Q: The target is a GntR family transcriptional regulator from Kitasatospora aureofaciens, possibly just one domain, with the sequence: MIGFVLDGRSRVATYMQLVLQVKQALRVGLAQPGDQLPKVREVARALAINPNTVLKAYRELEHEGLAEGRPGVGTFLVGTLAGPSLQHQAELRAELVAWLDRARVAGLSRDDLSALIDTTVRAAFDAPTAVAARTTGGET

The starting minibinder, 63 residues long, is: LSVDFLDEDLSEGQLRMIFYLMLHFKAQNDPEYAAILGDPDAMARAFDEFLRRYRARRRRRAQ

Structure prediction before any mutation:
């Protein structure tokens, strides 16, 4: 009874892993709109995977509006996920490095830091600040 | 990370994308690559080595 997808759903499909990694490169400014993605064959050879998997990833990026195929030329990134400028990102990174040093001196482990950062990001993006505070404190 | 499969003239941006994808895929099954992926300074050094090897290979084939 292995045909249903519980075990398959525990891992991201290879083509989607490629999509997510290209999207991460756009977010952190490693890649930008106007850049040409490597040819499907070159990526497939470098990763030792089926070229059709790479092609599927490129087609998904096109569907999401992040890439555009130009016949006879290649596939180009056309969308952006990057928010702040590279200069602002560098400034924020320096602040984060300084904060991480303080946290390490205070005795936080790598796992402690990962959990704290994840929780803080979720709180900042998933709930209204006033409602979250009231929910945790008010009712007992 | 091998550059032997890269026969085209590639921009630094294309090389960085190939390097980044290769690193992520190898890190899934190899703790040494996972450690590089988790360390920005190690990743920068690994890319510089990758790029240096690509450029040296291209010069030899162009001669």
């Amino acid at each position: 009874m292995i045909g249903f997808v519980l075990d398959g759903r525990s891992r991201v499909a290879t083509y989607m892993q490629l999509v997510l990694q290209v999207k991460q490169a756009l977010r952190v400014g490693l890649a930008q709109p106007g850049d040409q993605l490597p040819k499907v064959r070159e990526v497939a050879r470098a990763l030792a995977i089926n070229p059709n998997t790479v092609l599927k990833a490129y087609r998904e990026l096109e569907h999401e509006g992040l890439a555009e195929g130009r016949p006879g030329v290649g596939t180009f990134l056309v969308g952006t996920l990057a928010g702040p400028s590279l200069q602002h990102q560098a400034e924020l990174r320096a602040e984060l490095v300084a904060w991480l040093d303080r946290a390490r001196v205070a005795g936080l482990s790598r796992d402690d830091l990962s959990a704290l950062i994840d929780t803080t990001v979720r709180a900042a993006f998933d709930a209204p600040t006033a409602v979250a505070a009231r929910t945790t404190g008010g009712e007992t | 990370l091998s550059v032997d499969f890269l026969d085209e003239d590639l921009s630094e941006g294309q090389l960085r994308m190939i390097f980044y994808l290769m690193l992520h895929f190898k890190a899934q099954n190899d703790p040494e690559y996972a450690a590089i992926l988790g360390d920005p300074d190690a990743m920068a050094r690994a890319f510089d080595e990758f790029l240096r090897r690509y450029r040296a290979r291209r010069r030899r084939r162009a001669q």

Where do they meet?

A: The binder's first helix lies across a largely nonpolar patch of the target that includes Leu18, Val22, Leu30, Leu37, Pro38 and Leu47, bordered by Gln17 and Gln21. The loop before that helix reaches target Glu42 and Arg45. The structures, and the effect of every substitution, are inferred from computer predictions rather than measured. Each mutant is built on and compared with the incumbent, the best design so far.

Q: The first mutant has glutamate in place of binder Tyr20 and methionine in place of Gln28. The tyrosine rests on target Gln21, Ala25 and Leu30, and the glutamine hydrogen-bonds to target Gln17. Is predicted affinity better?

A: No, it is far poorer, and no reliable pose emerges. Glutamate brings charge to a partly nonpolar surface, and methionine cannot replace the amide's hydrogen bond. Either could be responsible.

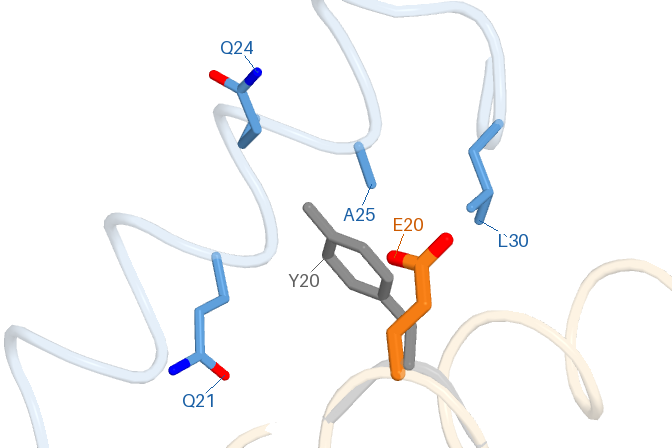
Glutamate in place of binder Tyr20 near target Gln21, Ala25 and Leu30, with the old side chain gray, the new one orange and target residues blue. In every panel, a dashed line is a polar contact in that particular model; only those that persist from model to model count as bonds in the text.

Q: Binder Asp7 forms a salt bridge with target Arg45. Does threonine in its place disrupt the modelled association?

A: Yes, association is predicted to suffer, and the pose becomes uncertain. Threonine is neutral, so losing the charge pair is the likely cause.

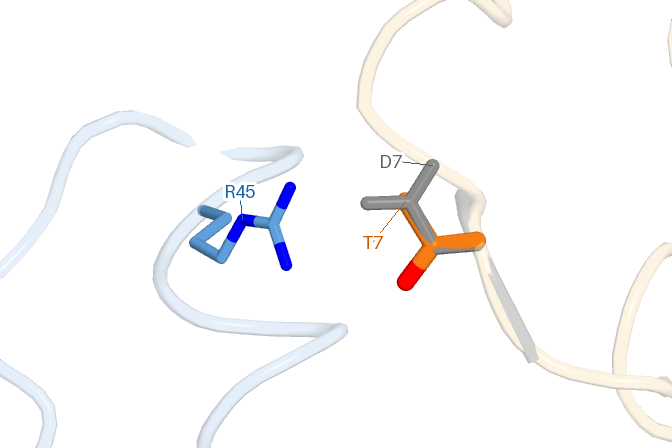
Threonine in place of binder Asp7, with target Arg45.

Q: Binder Arg16 touches target Leu30, and His24 touches target Gln21. True or false: with glutamate in place of Arg16 and tyrosine in place of His24, predicted binding falls below the incumbent's.

A: True, far below, with no dependable pose. A charge reversal and a larger ring arrive together, so their effects cannot be separated.

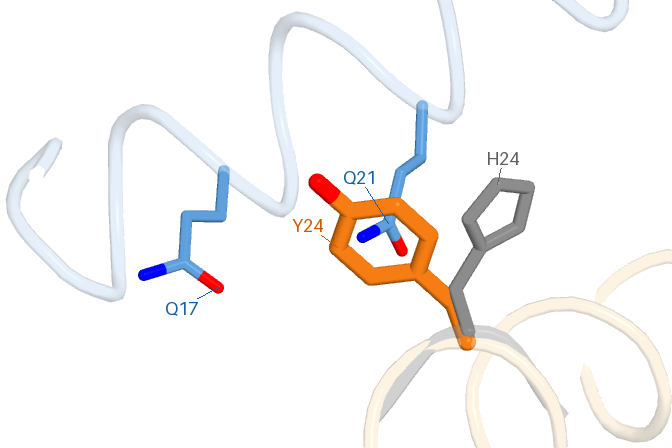
Tyrosine in place of binder His24, with target Gln17 and Gln21.

Q: Binder Phe5 lies against target Arg45 and forms a backbone hydrogen bond with it. Binder Gln14 hydrogen-bonds to the backbone of target Leu37 and touches Pro38. Do tryptophan in place of Phe5 and histidine in place of Gln14 do anything to predicted binding?

A: Yes, they weaken it greatly, leaving the binder's placement unclear. Tryptophan may be too bulky, or histidine may miss the backbone that glutamine reaches.

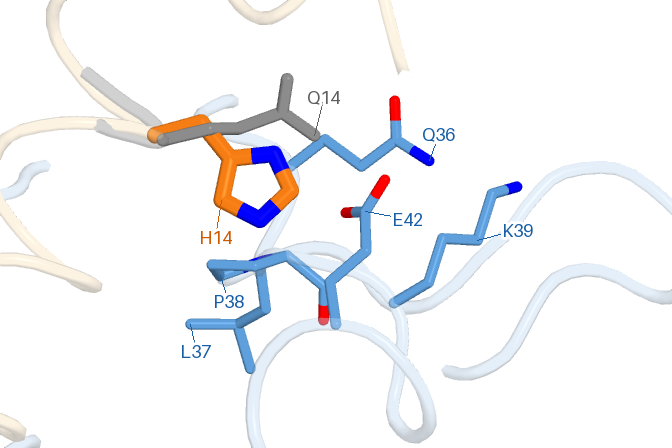
Histidine in place of binder Gln14, with target Leu37 and Pro38.

Q: Next come methionine in place of that same Gln14 and tyrosine in place of binder Phe25, which contacts target Thr14, Leu18, Gln21 and Leu47. Should affinity improve?

A: No, predicted affinity is much poorer, and the pose is unreliable. Methionine gives up the hydrogen bond to target Leu37, while tyrosine lengthens an already large side chain. Neither can be singled out.

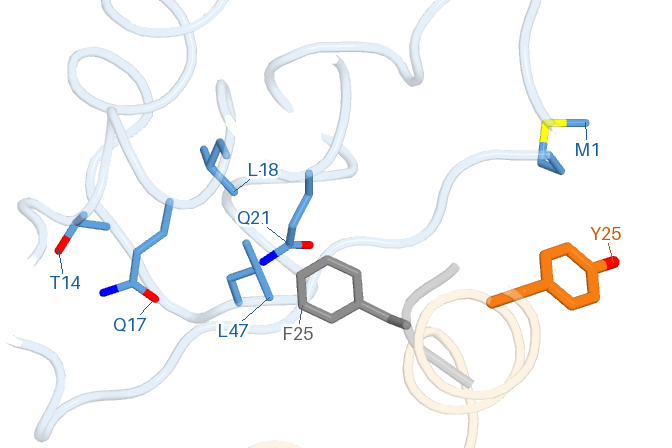
Tyrosine in place of binder Phe25, with target Thr14, Leu18, Gln21 and Leu47.

Q: Does phenylalanine in place of binder Arg16, the neighbour of target Leu30, disrupt the computed association?

A: Yes, severely; the prediction settles on no convincing arrangement. A ring beside a leucine looks reasonable, so the contacts don't explain this. Arginine's flexibility or positive charge may matter.

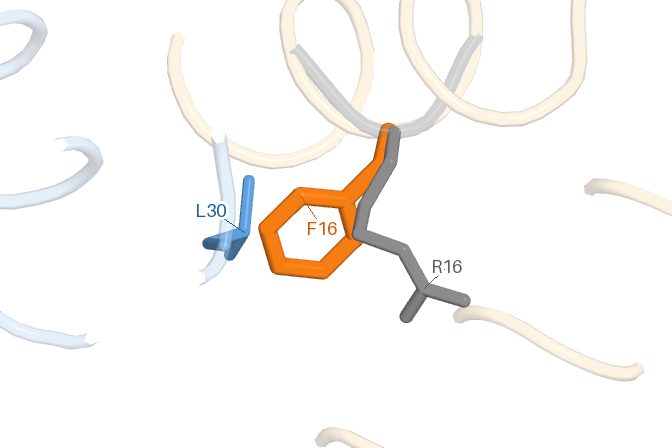
Phenylalanine in place of binder Arg16, with target Leu30.

Q: True or false: with lysine in place of binder Tyr20, the ring lying on target Gln21, Ala25 and Leu30, the binder is expected to bind less well.

A: True, much less well, and its modelled position is doubtful. This time the substitution stands alone. The patch probably suits a broad, uncharged ring better than a thin, charged chain.

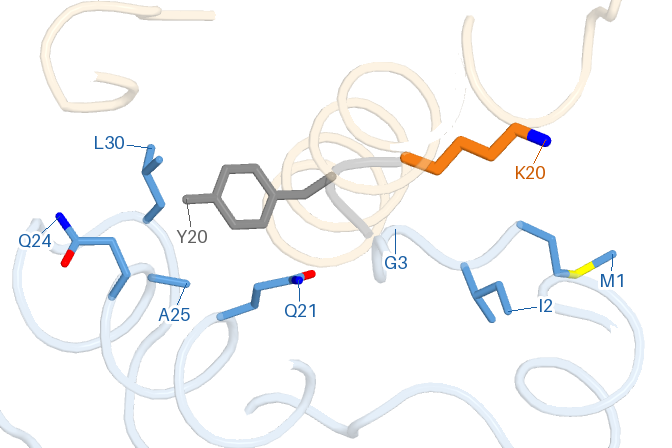
Lysine in place of binder Tyr20, with target Gln21, Ala25 and Leu30.

Q: Binder Leu21 nestles against target Leu18, Gln21 and Leu47. Does glutamine in its place, together with valine in place of Tyr20, change predicted binding?

A: Yes, it weakens it sharply, and no trustworthy pose remains. Valine covers less surface than tyrosine, and glutamine puts a polar group between leucines. Both plausibly erode the packing.

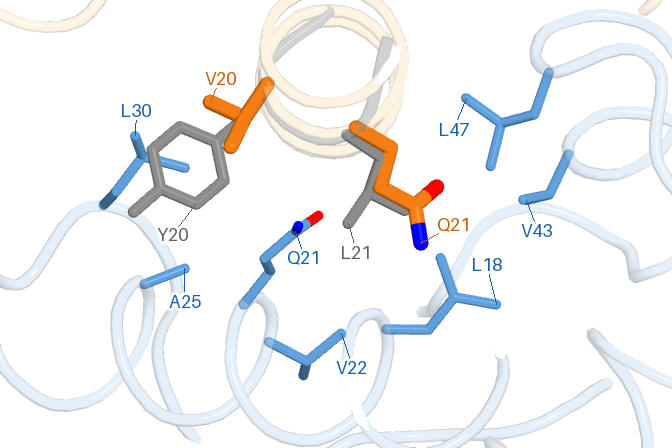
Valine and glutamine in place of binder Tyr20 and Leu21, with target Leu18, Gln21, Ala25, Leu30 and Leu47.

Q: Does isoleucine in place of binder Leu21, beside those same target leucines, give better computed affinity?

A: No, the prediction is far poorer, without a well-defined pose. Isoleucine is equally large and nonpolar, but it branches nearer the backbone and is less comfortable in helices. Shape appears to matter here.

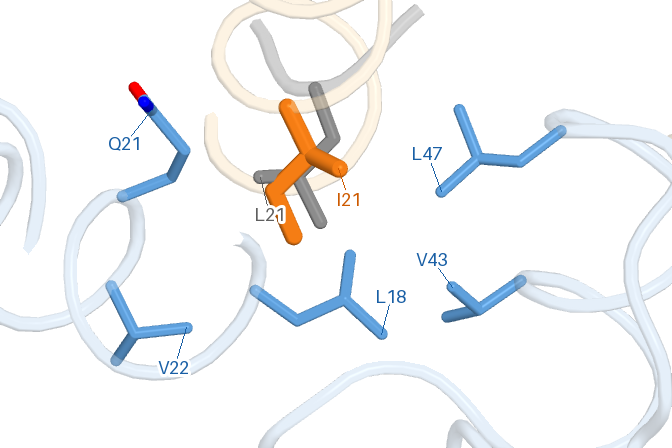
Isoleucine in place of binder Leu21, with target Leu18, Gln21 and Leu47.

Q: Does tryptophan in place of binder Phe5, against target Arg45, disrupt the predicted association on its own?

A: Yes, strongly, and the placement is uncertain. The larger ring may be hard to accommodate in this loop. It could account for the earlier result with histidine at position 14, leaving histidine's own effect unknown.

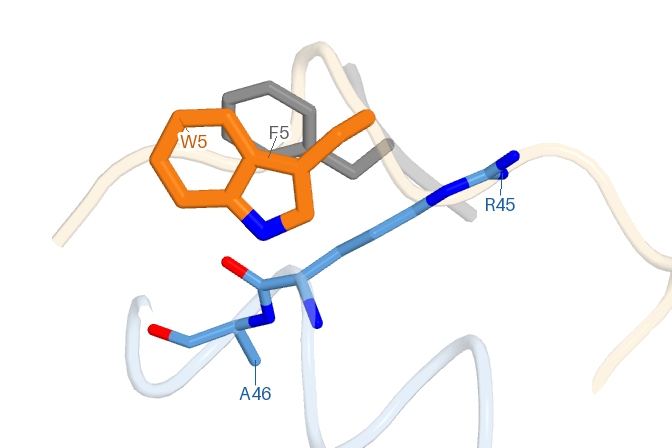
Tryptophan in place of binder Phe5, with target Arg45 and Ala46.

Q: Binder Met17 fits against target Val22, Leu37 and Pro38. True or false: with phenylalanine in its place, modelled binding no longer matches the incumbent's.

A: True, it is far weaker in the prediction, which offers no reliable pose. Methionine can bend to follow an uneven nonpolar surface, where a rigid ring probably cannot.

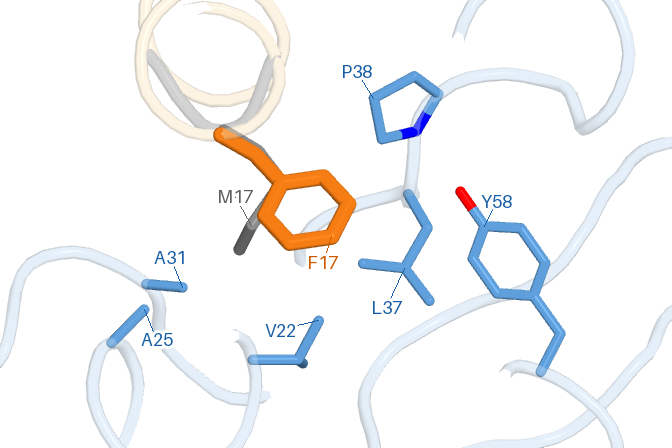
Phenylalanine in place of binder Met17, with target Val22, Leu37 and Pro38.

Q: Binder Ile18 also touches target Pro38. Does tyrosine in its place affect predicted binding at all?

A: Yes, it weakens it greatly, with the pose left unresolved. The longer aromatic side chain may crowd this part of the target. The starting design is still the incumbent.

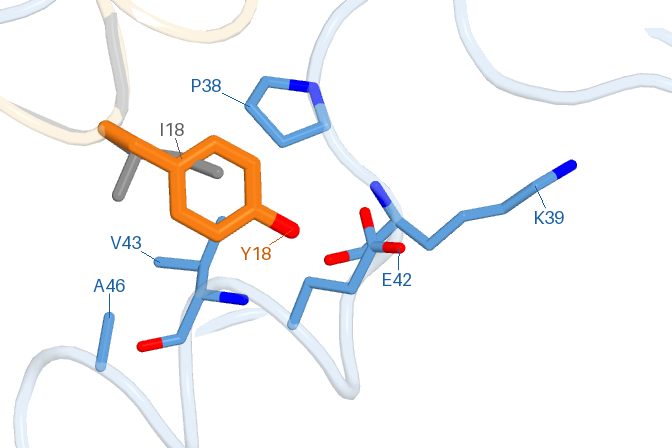
Tyrosine in place of binder Ile18, with target Pro38, Glu42 and Val43.

Q: Now alanine goes in place of both binder Phe5, which lies on target Arg45, and the binder's own Arg45, which sits in its third helix without steady target contact. Is predicted affinity better?

A: Yes, it is better, and both substitutions carry forward into a new incumbent. Ala5 still touches target Arg45 and keeps the backbone hydrogen bond, so the ring seems dispensable. Binder Ala45 has no steady contact either. The contacts don't explain the gain, and neither substitution can take sole credit.

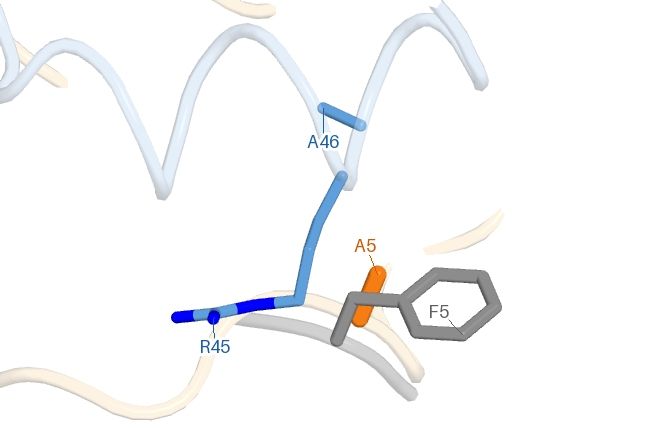
Alanine in place of binder Phe5, with target Arg45 and Ala46.

Q: Does asparagine in place of binder His24, which leans on target Gln21, disrupt the modelled association?

A: No, predicted association is greatly promoted, and this mutant becomes the incumbent. Asn24 still touches target Gln21. Elsewhere, binder Pro40 gains contact with target Ala90, while binder Glu8 loses a salt bridge to target Arg41. The smaller side chain may let the binder settle differently, though the local contact alone doesn't explain so large a change.

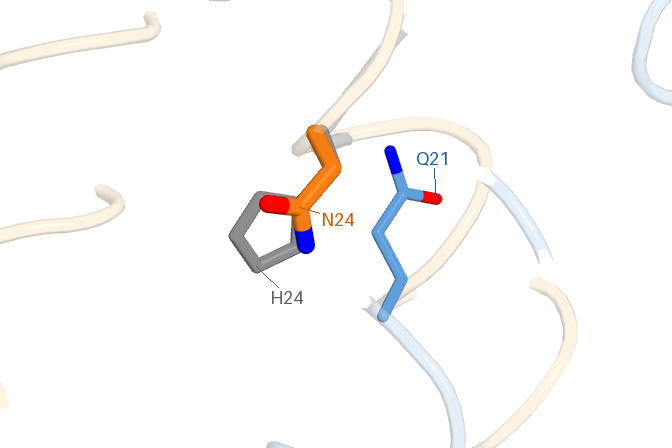
Asparagine in place of binder His24, with target Gln21.

Q: Binder Phe25 spans target Thr14, Leu18, Gln21 and Leu47. True or false: with glutamine in its place, predicted binding falls short of the incumbent's.

A: False; it is predicted to bind better, and glutamine is kept. Gln25 gives up most of the ring's contacts, but stays against target Leu47 and hydrogen-bonds to its backbone. A well-placed polar bond seems worth more here than broad packing.

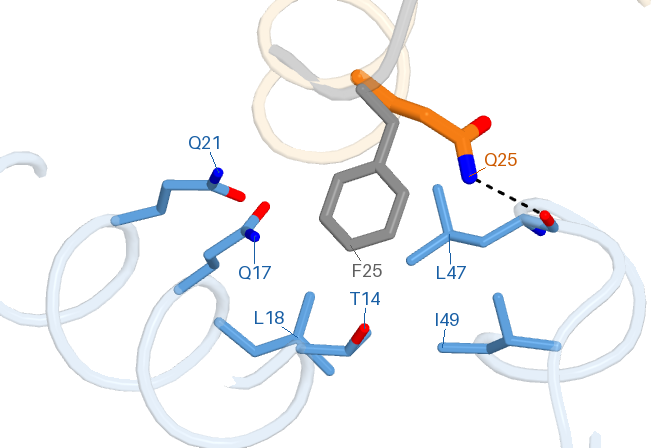
Glutamine in place of binder Phe25, with target Leu18, Gln21 and Leu47.

Q: Binder Met22 rests on target Ala46 and Leu47. Does glutamine in its place do anything to computed binding?

A: Not really, the prediction is about neutral, so methionine stays. Gln22 still touches target Leu47 and hydrogen-bonds to the backbone of Ala46. That bond may just offset the loss of nonpolar contact.

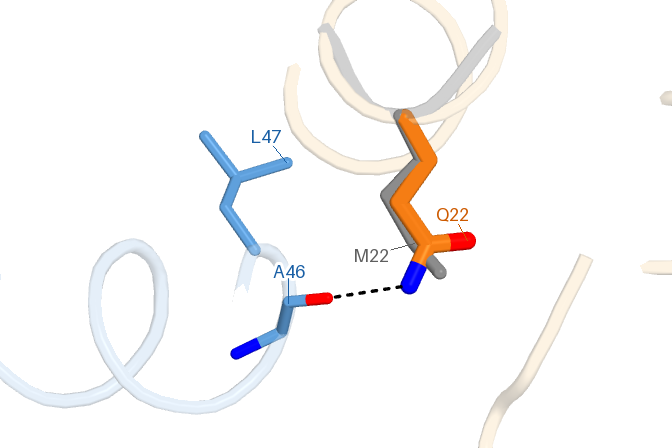
Glutamine in place of binder Met22, with target Ala46 and Leu47.

Q: Binder Ala56, in the third helix, has no steady contact with the target. Does glutamate in its place improve predicted affinity?

A: No, it comes out about equal, and alanine stays. Glu56 makes no steady contact either, so its charge presumably has little to act on.

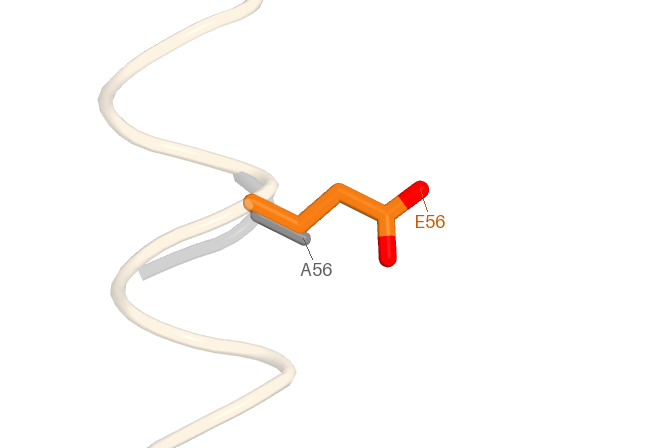
Glutamate in place of binder Ala56, with no target residue close enough to draw.

Q: Binder Gln14 hydrogen-bonds to the backbone of target Leu37 and touches Pro38. Does leucine in its place disrupt the predicted association?

A: Yes, severely, and the pose is no longer dependable. Leucine's side chain cannot hydrogen-bond, which suggests that the amide's link to the target backbone matters. The earlier mutants with histidine or methionine here fit that reading, though each carries a second substitution.

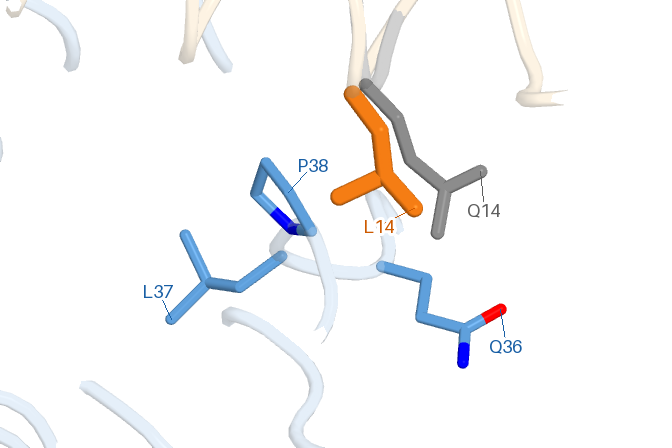
Leucine in place of binder Gln14, with target Gln36, Leu37 and Pro38.

Q: Which design comes out best overall?

A: The one with alanine in place of Phe5 and Arg45, asparagine in place of His24 and glutamine in place of Phe25. It is predicted to bind far better than the starting design, with a confidently modelled interface. Its sequence is: LSVDALDEDLSEGQLRMIFYLMLNQKAQNDPEYAAILGDPDAMAAAFDEFLRRYRARRRRRAQ

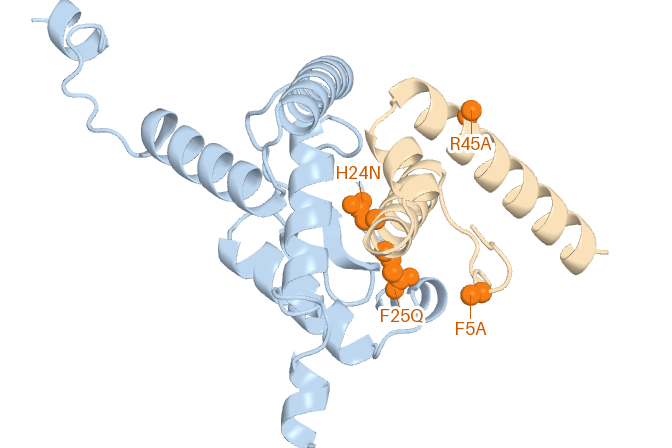
The final complex, with the target pale blue, the binder pale orange and the side chains that differ from the start as orange spheres.

Q: What does this target want from a binder?

A: The predictions favor a closely fitted first helix: flexible Met17 against target Val22, Leu37 and Pro38, compact Ile18 beside Pro38, aromatic Tyr20 over Ala25 and Leu30, and Leu21 against Gln21 and Leu47. Binder Arg16 is best left beside target Leu30.

Around that core, they favor binder amides: Gln14 reaching the backbone of target Leu37, Gln25 reaching that of Leu47, and small Asn24 beside Gln21. Binder Gln28 bonds to target Gln17, though its contribution is never isolated, and position 22 accepts methionine or glutamine. In the loop, acidic Asp7 pairs with target Arg45, while alanine suffices at position 5. From the third helix, binder Pro40 touches target Leu86 and Ala90.

The predictions argue against tryptophan at binder position 5, aromatic rings at 16, 17 or 18, lysine at 20, isoleucine at 21, and giving up either the charge at 7 or the side-chain hydrogen bond at 14.